Designing a minibinder against a PemK/MazF family toxin

The target is a bacterial toxin of the PemK/MazF family, part of a type II toxin-antitoxin system. The site in question combines several strands with neighbouring loops and presents a mixture of hydrophobic and charged side chains.

Target sequence: MYNQREIVLVPFPYSDLTSVKRRPVVILSNNRFNENRKDLVVAAITSKEFTDEYSVIITNNELEYGILPEPSVIKISKLFTIHKSKVVKKFSILNHSSFEEVTKKLRLLFENG

The starting binder, a helical protein of 90 residues: MSLEEQIEEILEELEEEAKNEENPEWDIAYTATEIYELFRENGKSIEEYKEFAESVREKYSGFSPELLDEFISAMEKVAKKYGIKEEELQ

Co-folded model of the target and the binder:
């Protein structure tokens, strides 16, 4: 079972086919959506130096458990779907206050304007 | 299986993952937390976890020095986070 706000590691193959990069993503889709479907709606997490107005900065304080390897950002504009079978590890879960900021940025992204 | 044997299996898995990944830093951070949770499940203190972190380079000297550096750094971050958390609960 995958829950909203969970941070998971997913594979991202490189073009050389000899190595695989695992990328962190945060689950955006709510639990009702997640329960009976094959796919999750997620946003990419990258290093902090790639911030813009549609990013949410996260540090270790924003995780309910565990630590980040470096200060990071959730890139709201980098949303996509991924099949549940691609999830490698359940890395952590984002606290509620940070996820509220994520939802605010999602609304901003999709507003008319 | 003993705590020491469980830790060794976890670290052997991490070393294999690191050989097969270009950028294993997320797996290293995950593993540092996993070992902390294992210490806590076995009644070990945050101080015992810190002592383990100090012993890692010598105890696992057969592993990649770069991997050990990153792993030790991750354990220090875990110790910092959970040391503060435990103080707040007191």
């Amino acid at each position: 079972m995958y829950n909203q706000r969970e941070i998971v590691l997913v594979p991202f193959p490189y073009s050389d086919l000899t190595s695989v990069k695992r990328r962190p993503v945060v689950i955006l889709s709510n639990n009702r959506f997640n329960e009976n479907r094959k796919d999750l709606v997620v946003a990419a997490i990258t290093s902090k130096e790639f911030t813009d107005e549609y990013s949410v900065i996260i540090t270790n304080n924003e995780l309910e458990y565990g630590i980040l390897p470096e200060p990071s950002v959730i890139k709201i504009s980098k949303l996509f779907t991924i099949h549940k079978s691609k999830v490698v590890k359940k890395f952590s879960i984002l606290n509620h206050s940070s996820f509220e900021e994520v939802t605010k940025k999602l609304r901003l992204l999709f507003e008319n304007g | 299986m003993s705590l020491e044997e469980q830790i060794e299996e976890i670290l052997e898995e991490l070393e294999e993952e690191a050989k097969n990944e270009e950028n294993p830093e997320w797996d290293i951070a995950y593993t540092a937390t996993e070992i902390y949770e294992l210490f806590r499940e076995n009644g070990k203190s945050i101080e015992e976890y810190k002592e383990f972190a100090e012993s890692v380079r010598e105890k696992y000297s057969g592993f990649s020095p770069e991997l050990l550096d990153e792993f030790i750094s991750a354990m220090e971050k875990v110790a910092k986070k959970y040391g503060i958390k435990e103080e707040e609960l007191q």

All structures here are computed, and every gain or loss in binding is a prediction rather than a measurement. Each design makes changes to the template, the best binder so far, and is compared with it. The starting binder is the first template.

1. What does Asn23Glu/Lys77Met do to the starting binder? The modelled interaction stays about the same. In a binder loop, Glu23 keeps the asparagine's contact with target Lys21 and adds salt bridges to target Lys21 and Arg23. On helix 4, Met77 still lies against target Ile67 but cannot donate the lysine's hydrogen bond to the backbone of target Pro69. The gain and the loss may cancel, or both may be minor. The template is retained.

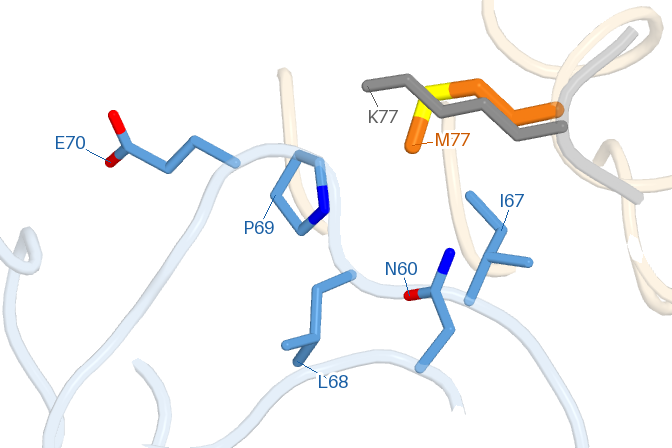
Lys77Met, with the old side chain in gray, the new one in orange, and target Asn60, Ile67, Leu68, Pro69 and Glu70 in blue. Throughout, dashed lines are the polar contacts of just the one model drawn; only those that persist from model to model count as bonds in the text.

2. How does helix 4 take Lys81Ala/Lys85Leu? The modelled interaction gets weaker. Binder Lys81 rests on target Ile67 and hydrogen bonds to the target backbone at Asn60, Leu63 and Gly66, while binder Lys85 bonds to the backbone of target Glu64. Ala81 only grazes Ile67, and Leu85 finds no lasting partner. This target loop probably favors long side chains that donate hydrogen bonds to its carbonyls, though the two losses cannot be weighed separately. Both lysines stay.

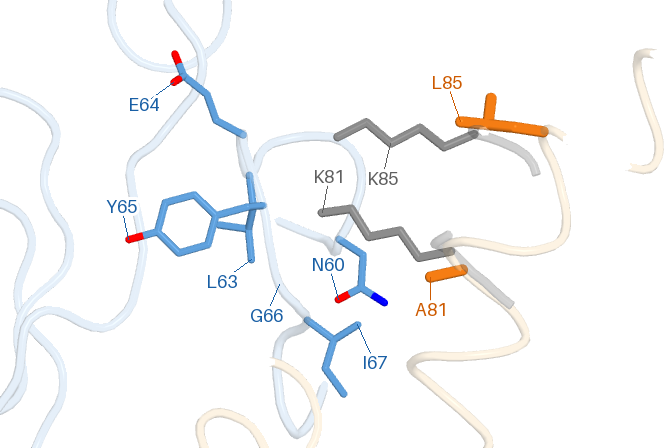
Lys81Ala/Lys85Leu beside target Asn60 and the stretch from Leu63 to Ile67.

3. What if two acids turn hydrophobic, as in Glu17Phe/Glu21Leu? There is little difference in the modelled interaction. Glu17, on binder helix 1, forms salt bridges with target Arg22 and Lys89, whereas phenylalanine just brushes Arg22. In the following loop, Leu21 gives up another salt bridge to that arginine but stays against it and also reaches target Val20. New nonpolar contact may make up for the lost charge pairs. Neither change is taken up here.

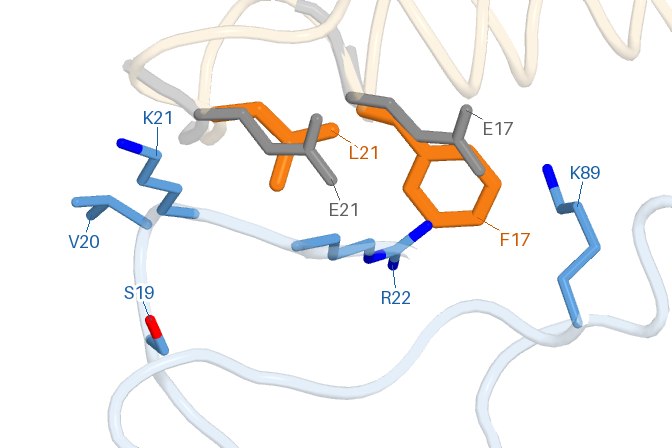
Glu17Phe/Glu21Leu with target Val20, Arg22 and Lys89 among the residues drawn.

4. Where does Glu22Pro/Glu25Gln lead? It leaves the modelled interaction much as it is. In the binder loop, Pro22 loses the glutamate's hydrogen bond to target Tyr14 but touches both that ring and target Lys21. On helix 2, Gln25 remains against target Pro69 and replaces a close approach of like charges with a hydrogen bond to target Glu70. One change may offset the other, and the template stands.

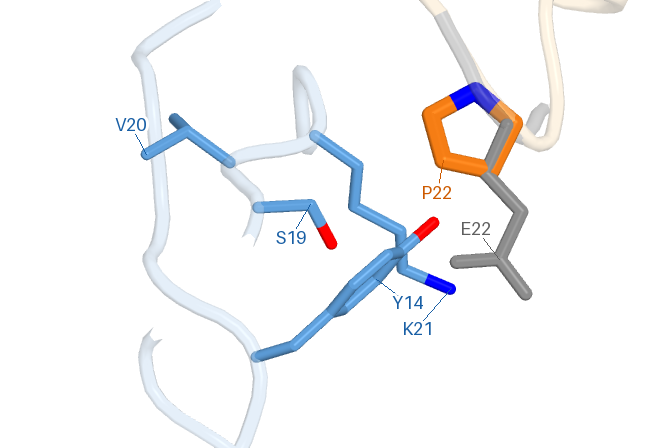
Glu22Pro near target Tyr14, Ser19, Val20 and Lys21.

5. What comes of reversing two charges on helix 2 with Glu25Lys/Glu37Arg? The modelled interaction gets stronger. Binder Glu25 sits close to target Glu70, acid beside acid, and lysine removes that pairing while keeping contact with target Pro69. Arg37 just reaches target Tyr65, where the glutamate has no steady contact. Relief of repulsion is a plausible reason, but the changes arrive together and neither can claim the credit. This design becomes the template.

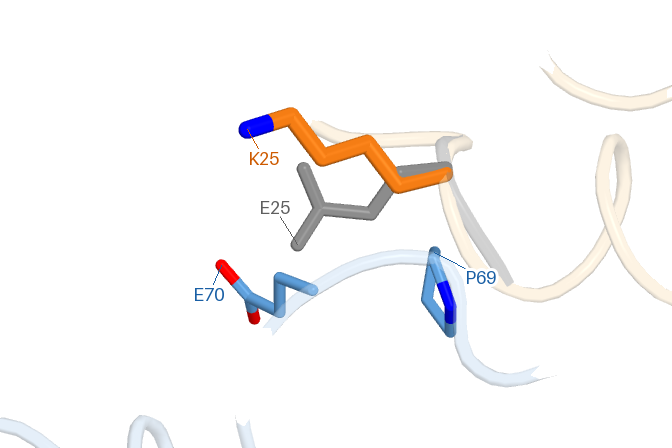
Glu25Lys alongside target Pro69 and Glu70.

6. How does the new template respond to Tyr30Asn/Ala74Glu? Its modelled interaction weakens. Tyr30, on binder helix 2, lies across target Lys89 and Phe91, and the smaller asparagine retains only Phe91. On helix 4, Glu74 meets target Ile67 and Pro69, where alanine hardly reaches Ile67. Binder Glu22 also loses its hydrogen bond to target Tyr14. The cost could lie in the missing ring or in placing a charge against nonpolar residues, and both changes are dropped.

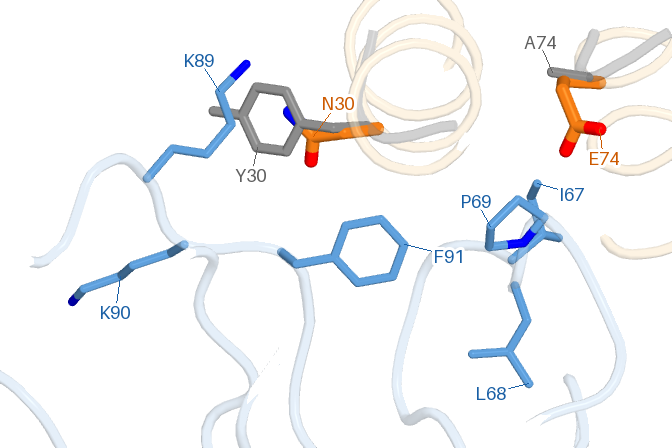
Tyr30Asn/Ala74Glu with target Ile67 to Pro69 and Lys89 to Phe91.

7. And with a different partner, in Asn20Asp/Tyr30Asn? Again the modelled interaction gets weaker. Position 20, on binder helix 1, only skims target Ser19 and Val20 with either side chain. Asn30 once more lets go of target Lys89, and the bond from binder Glu22 to target Tyr14 again disappears. The shared change is the likely cause, suggesting that a broad ring covers this target strand better than a short amide. Tyr30 is kept.

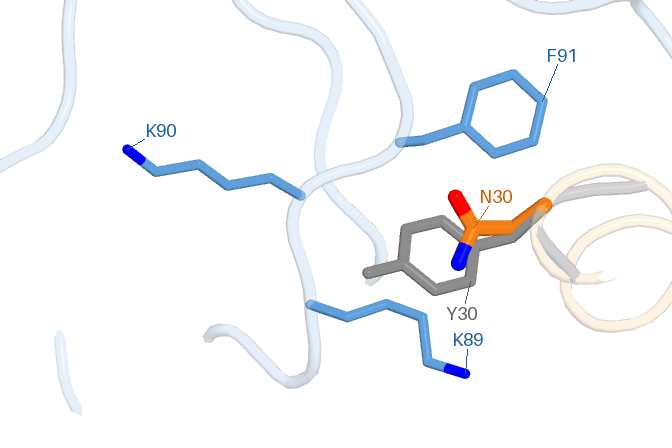
Tyr30Asn facing target Lys89, Lys90 and Phe91.

8. What happens with Glu21Phe/Tyr82Met? The modelled interaction holds roughly level. Phe21 trades a hydrogen bond to the backbone of target Arg22 for contact with target Val20, while Met82 on helix 4 loses the tyrosine's bond to the backbone of target Gly66. Other bonds shift too: binder Glu22 and Lys85 gain them to the backbone of target Val20 and Glu64, while those to target Tyr14 and Pro69 vanish. The exchanges seem to balance, and the template is unchanged.

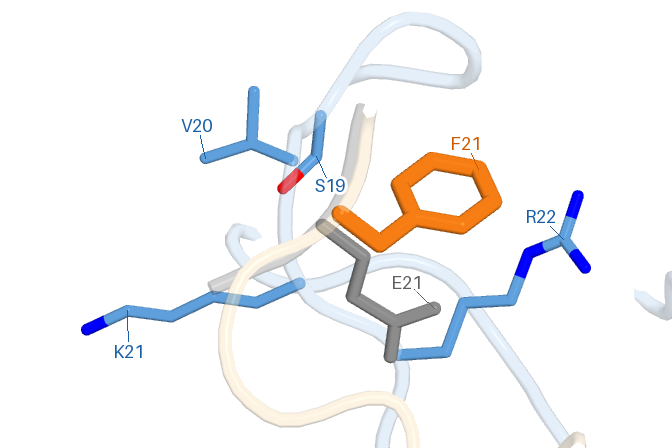
Glu21Phe next to target Ser19, Val20, Lys21 and Arg22.

9. What if the tryptophan moves one place along helix 2, through Trp26Ile/Asp27Trp? The modelled interaction becomes far weaker. Binder Trp26 nestles among target Leu9, Pro24, Ile45, Leu68, Pro69 and Phe91, and isoleucine loses Ile45, Leu68 and Pro69. Trp27 settles on target Val88, Lys89 and Phe91 but forfeits the aspartate's salt bridges to target Arg22 and Lys89. A ring next door apparently cannot make up for an underfilled pocket and lost charge pairs. The design is set aside.

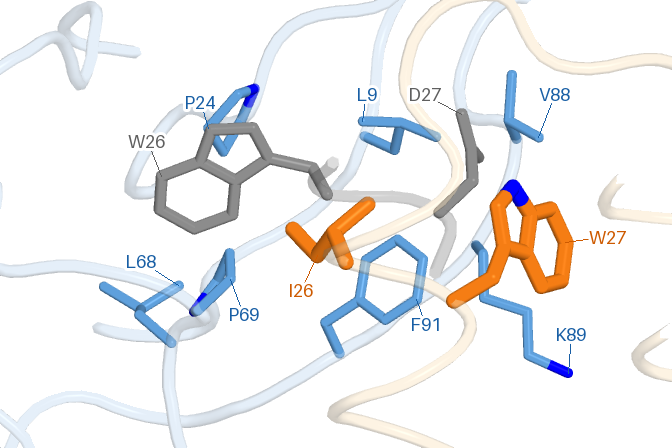
Trp26Ile/Asp27Trp among target Leu9, Pro24, Leu68, Pro69, Val88, Lys89 and Phe91.

10. How does Asp27Glu/Lys81Tyr compare? Its modelled interaction is about equal to the template's. Glu27 keeps the salt bridge to target Arg22, loses the one to Lys89 and touches target Leu9. Tyr81 preserves contact with target Ile67 and the bond to the backbone of Asn60, and it adds a bond to target Asn61 in place of those to Leu63 and Gly66. Each replacement seems to do enough of the old job, but neither is adopted.

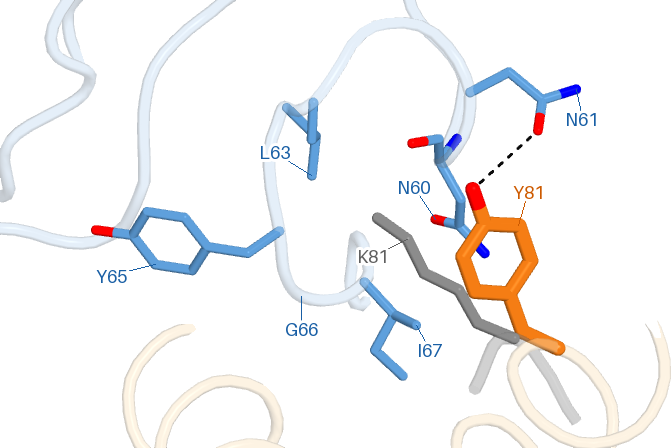
Lys81Tyr with target Asn60, Asn61, Leu63, Tyr65, Gly66 and Ile67.

11. What follows from Asn20Ile/Trp26Val? A much weaker modelled interaction results. Binder Ile20 gains a backbone hydrogen bond with target Val20. Val26 still touches target Leu9, Pro24, Pro69 and Phe91, but it falls short of Ile45 and Leu68, and binder Ala29 slips off target Phe91. Valine is hydrophobic, so the likely trouble is its size and shape. The template stays.

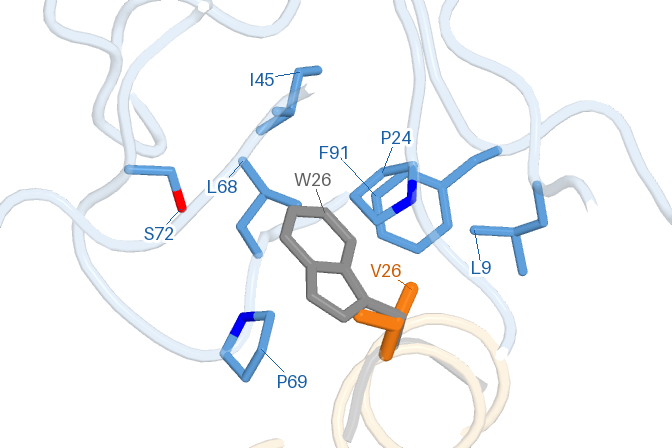
Trp26Val surrounded by target Leu9, Pro24, Ile45, Leu68, Pro69, Ser72 and Phe91.

12. What about two valines on helix 2, Trp26Val/Arg37Val? The modelled interaction weakens sharply. Val37 sits more fully against target Tyr65 than the arginine does, but Val26 now misses target Pro24 as well as Ile45 and Leu68. Binder Lys81 also loses contact with target Ile67. A large loss with either partner points to the shrunken side chain at position 26, and neither valine is carried forward.

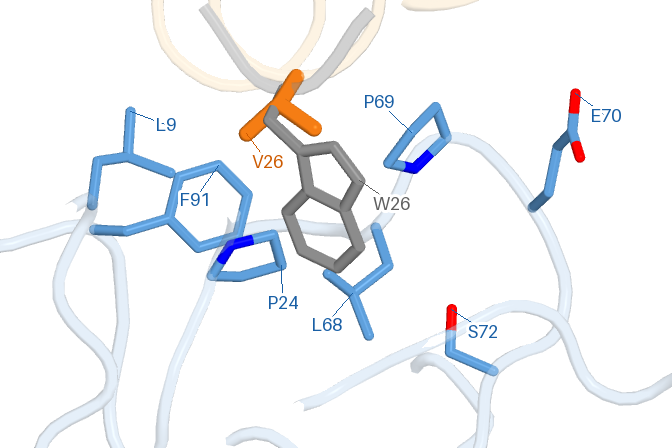
Trp26Val shown with target Leu9, Pro24, Leu68, Pro69, Glu70, Ser72 and Phe91.

13. How do leucines fare, in Trp26Leu/Ala74Leu? Here too the modelled interaction gets far weaker. Leu26 contacts target Leu9, Pro24, Pro69 and Phe91 without reaching Ile45 or Leu68. Leu74 leans on target Ile67 and Pro69, although binder Lys77 comes away from Ile67. Isoleucine, valine and leucine all miss target Ile45 and Leu68, which suggests that the pocket needs the reach of a large, flat ring. Trp26 remains in the template.

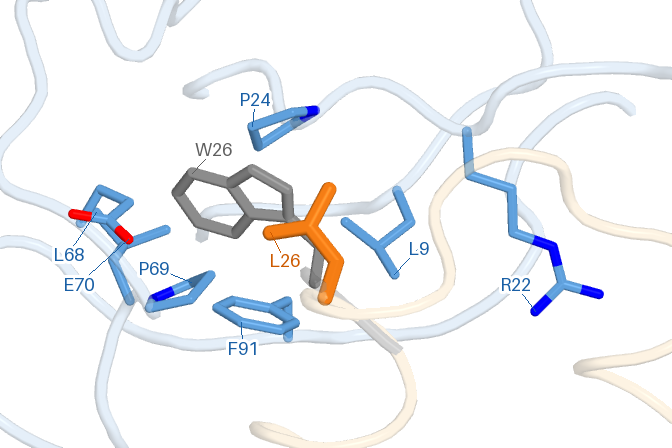
Trp26Leu amid target Leu9, Arg22, Pro24, Leu68, Pro69, Glu70 and Phe91.

14. What is the effect of Glu21Lys/Thr33Glu? The modelled interaction scarcely moves. Lys21 still lies along target Arg22, but it loses the bond to that residue's backbone and brings like charges together. On binder helix 2, Thr33 simply touches target Gly66, whereas Glu33 also bonds to its backbone and contacts target Tyr65. A gain at one position may hide a cost at the other. The template carries on without them.

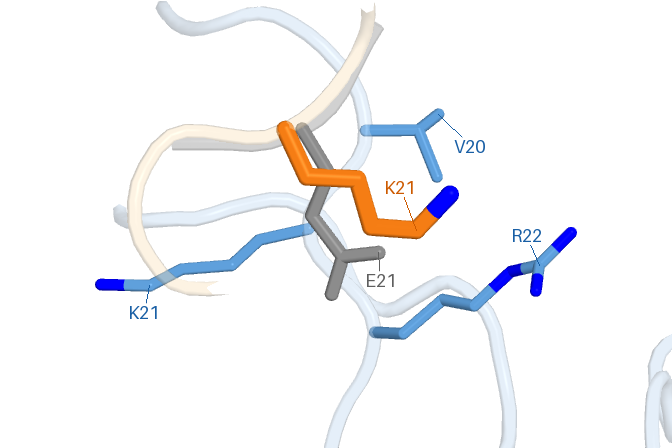
Glu21Lys beside target Val20, Lys21 and Arg22.

15. What does Glu21Leu/Asn23Asp do in the binder loop? It makes the modelled interaction stronger. Leu21 gives up the bond to the backbone of target Arg22 and lies against both Val20 and Arg22, while binder Glu22 gains a backbone hydrogen bond with target Val20. Asp23 has no steady contact, where asparagine grazes target Lys21. The leucine may seat the loop better, and the acid may suit the basic target residues nearby. Neither is isolated, and Glu21Leu brings no net gain alongside Glu17Phe in design 3. Both changes enter the template.

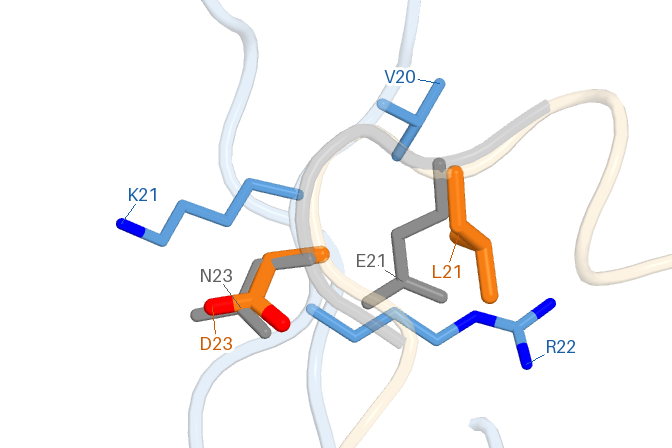
Glu21Leu/Asn23Asp with target Val20, Lys21 and Arg22.

16. What does trimming helices 1 and 3 with Ile10Ala/Arg57Ala bring? The modelled interaction is essentially unchanged. Neither position has a steady contact with the target before or after. Elsewhere, binder Glu22 gains contact with target Val20, binder Asn20 loses its backbone bond to that valine, and binder Tyr30 leaves target Lys90. These indirect shifts appear to matter little, and the alanines are not kept.

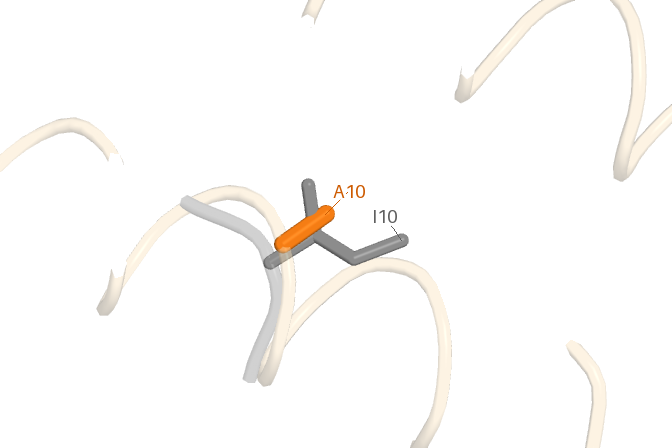
Ile10Ala, with no target residue close enough to be drawn.

The best binder is therefore design 15, which carries Glu21Leu/Asn23Asp/Glu25Lys/Glu37Arg. Its modelled interaction is far stronger than the starting binder's, and its interface is predicted with confidence. In this model, binder Lys25 forms a salt bridge with target Glu70, and binder Arg37 rests on target Tyr65.

Final sequence: MSLEEQIEEILEELEEEAKNLEDPKWDIAYTATEIYRLFRENGKSIEEYKEFAESVREKYSGFSPELLDEFISAMEKVAKKYGIKEEELQ

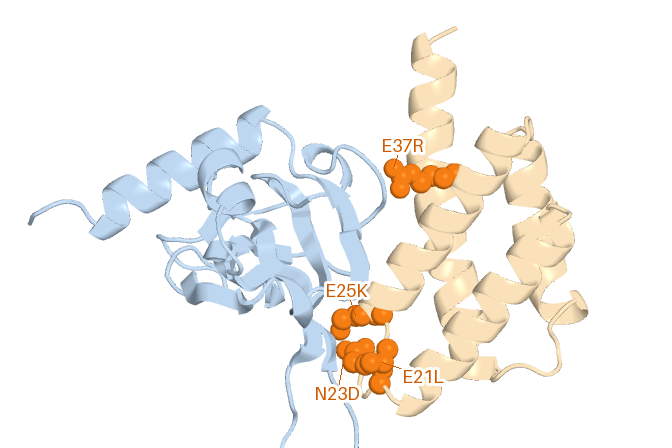
The whole final complex, with the target in pale blue, the binder in pale orange and the side chains that differ from the start as orange spheres.

So what does this target want from a binder? Above all, the predictions favor tryptophan at binder position 26, filling the hydrophobic pocket as far as target Ile45 and Leu68. Beside it, they favor an aromatic ring at 30 over target Lys89 and Phe91, and they accept either acid at 27 facing target Arg22. Along helix 4, they favor long hydrogen bond donors directed at the target backbone from Asn60 to Gly66, as with the lysines at 81 and 85, with tyrosine apparently tolerated at 81.

The predicted gains come as pairs around that core: lysine at binder position 25 near target Glu70 together with arginine at 37, and leucine at binder position 21 against target Val20 together with aspartate at 23. The things to avoid, in these models, are a smaller aliphatic residue at 26, a short amide at 30, and nonpolar replacements for the lysines at 81 and 85 together. None of the contacts added elsewhere makes up for the predicted loss when the tryptophan goes.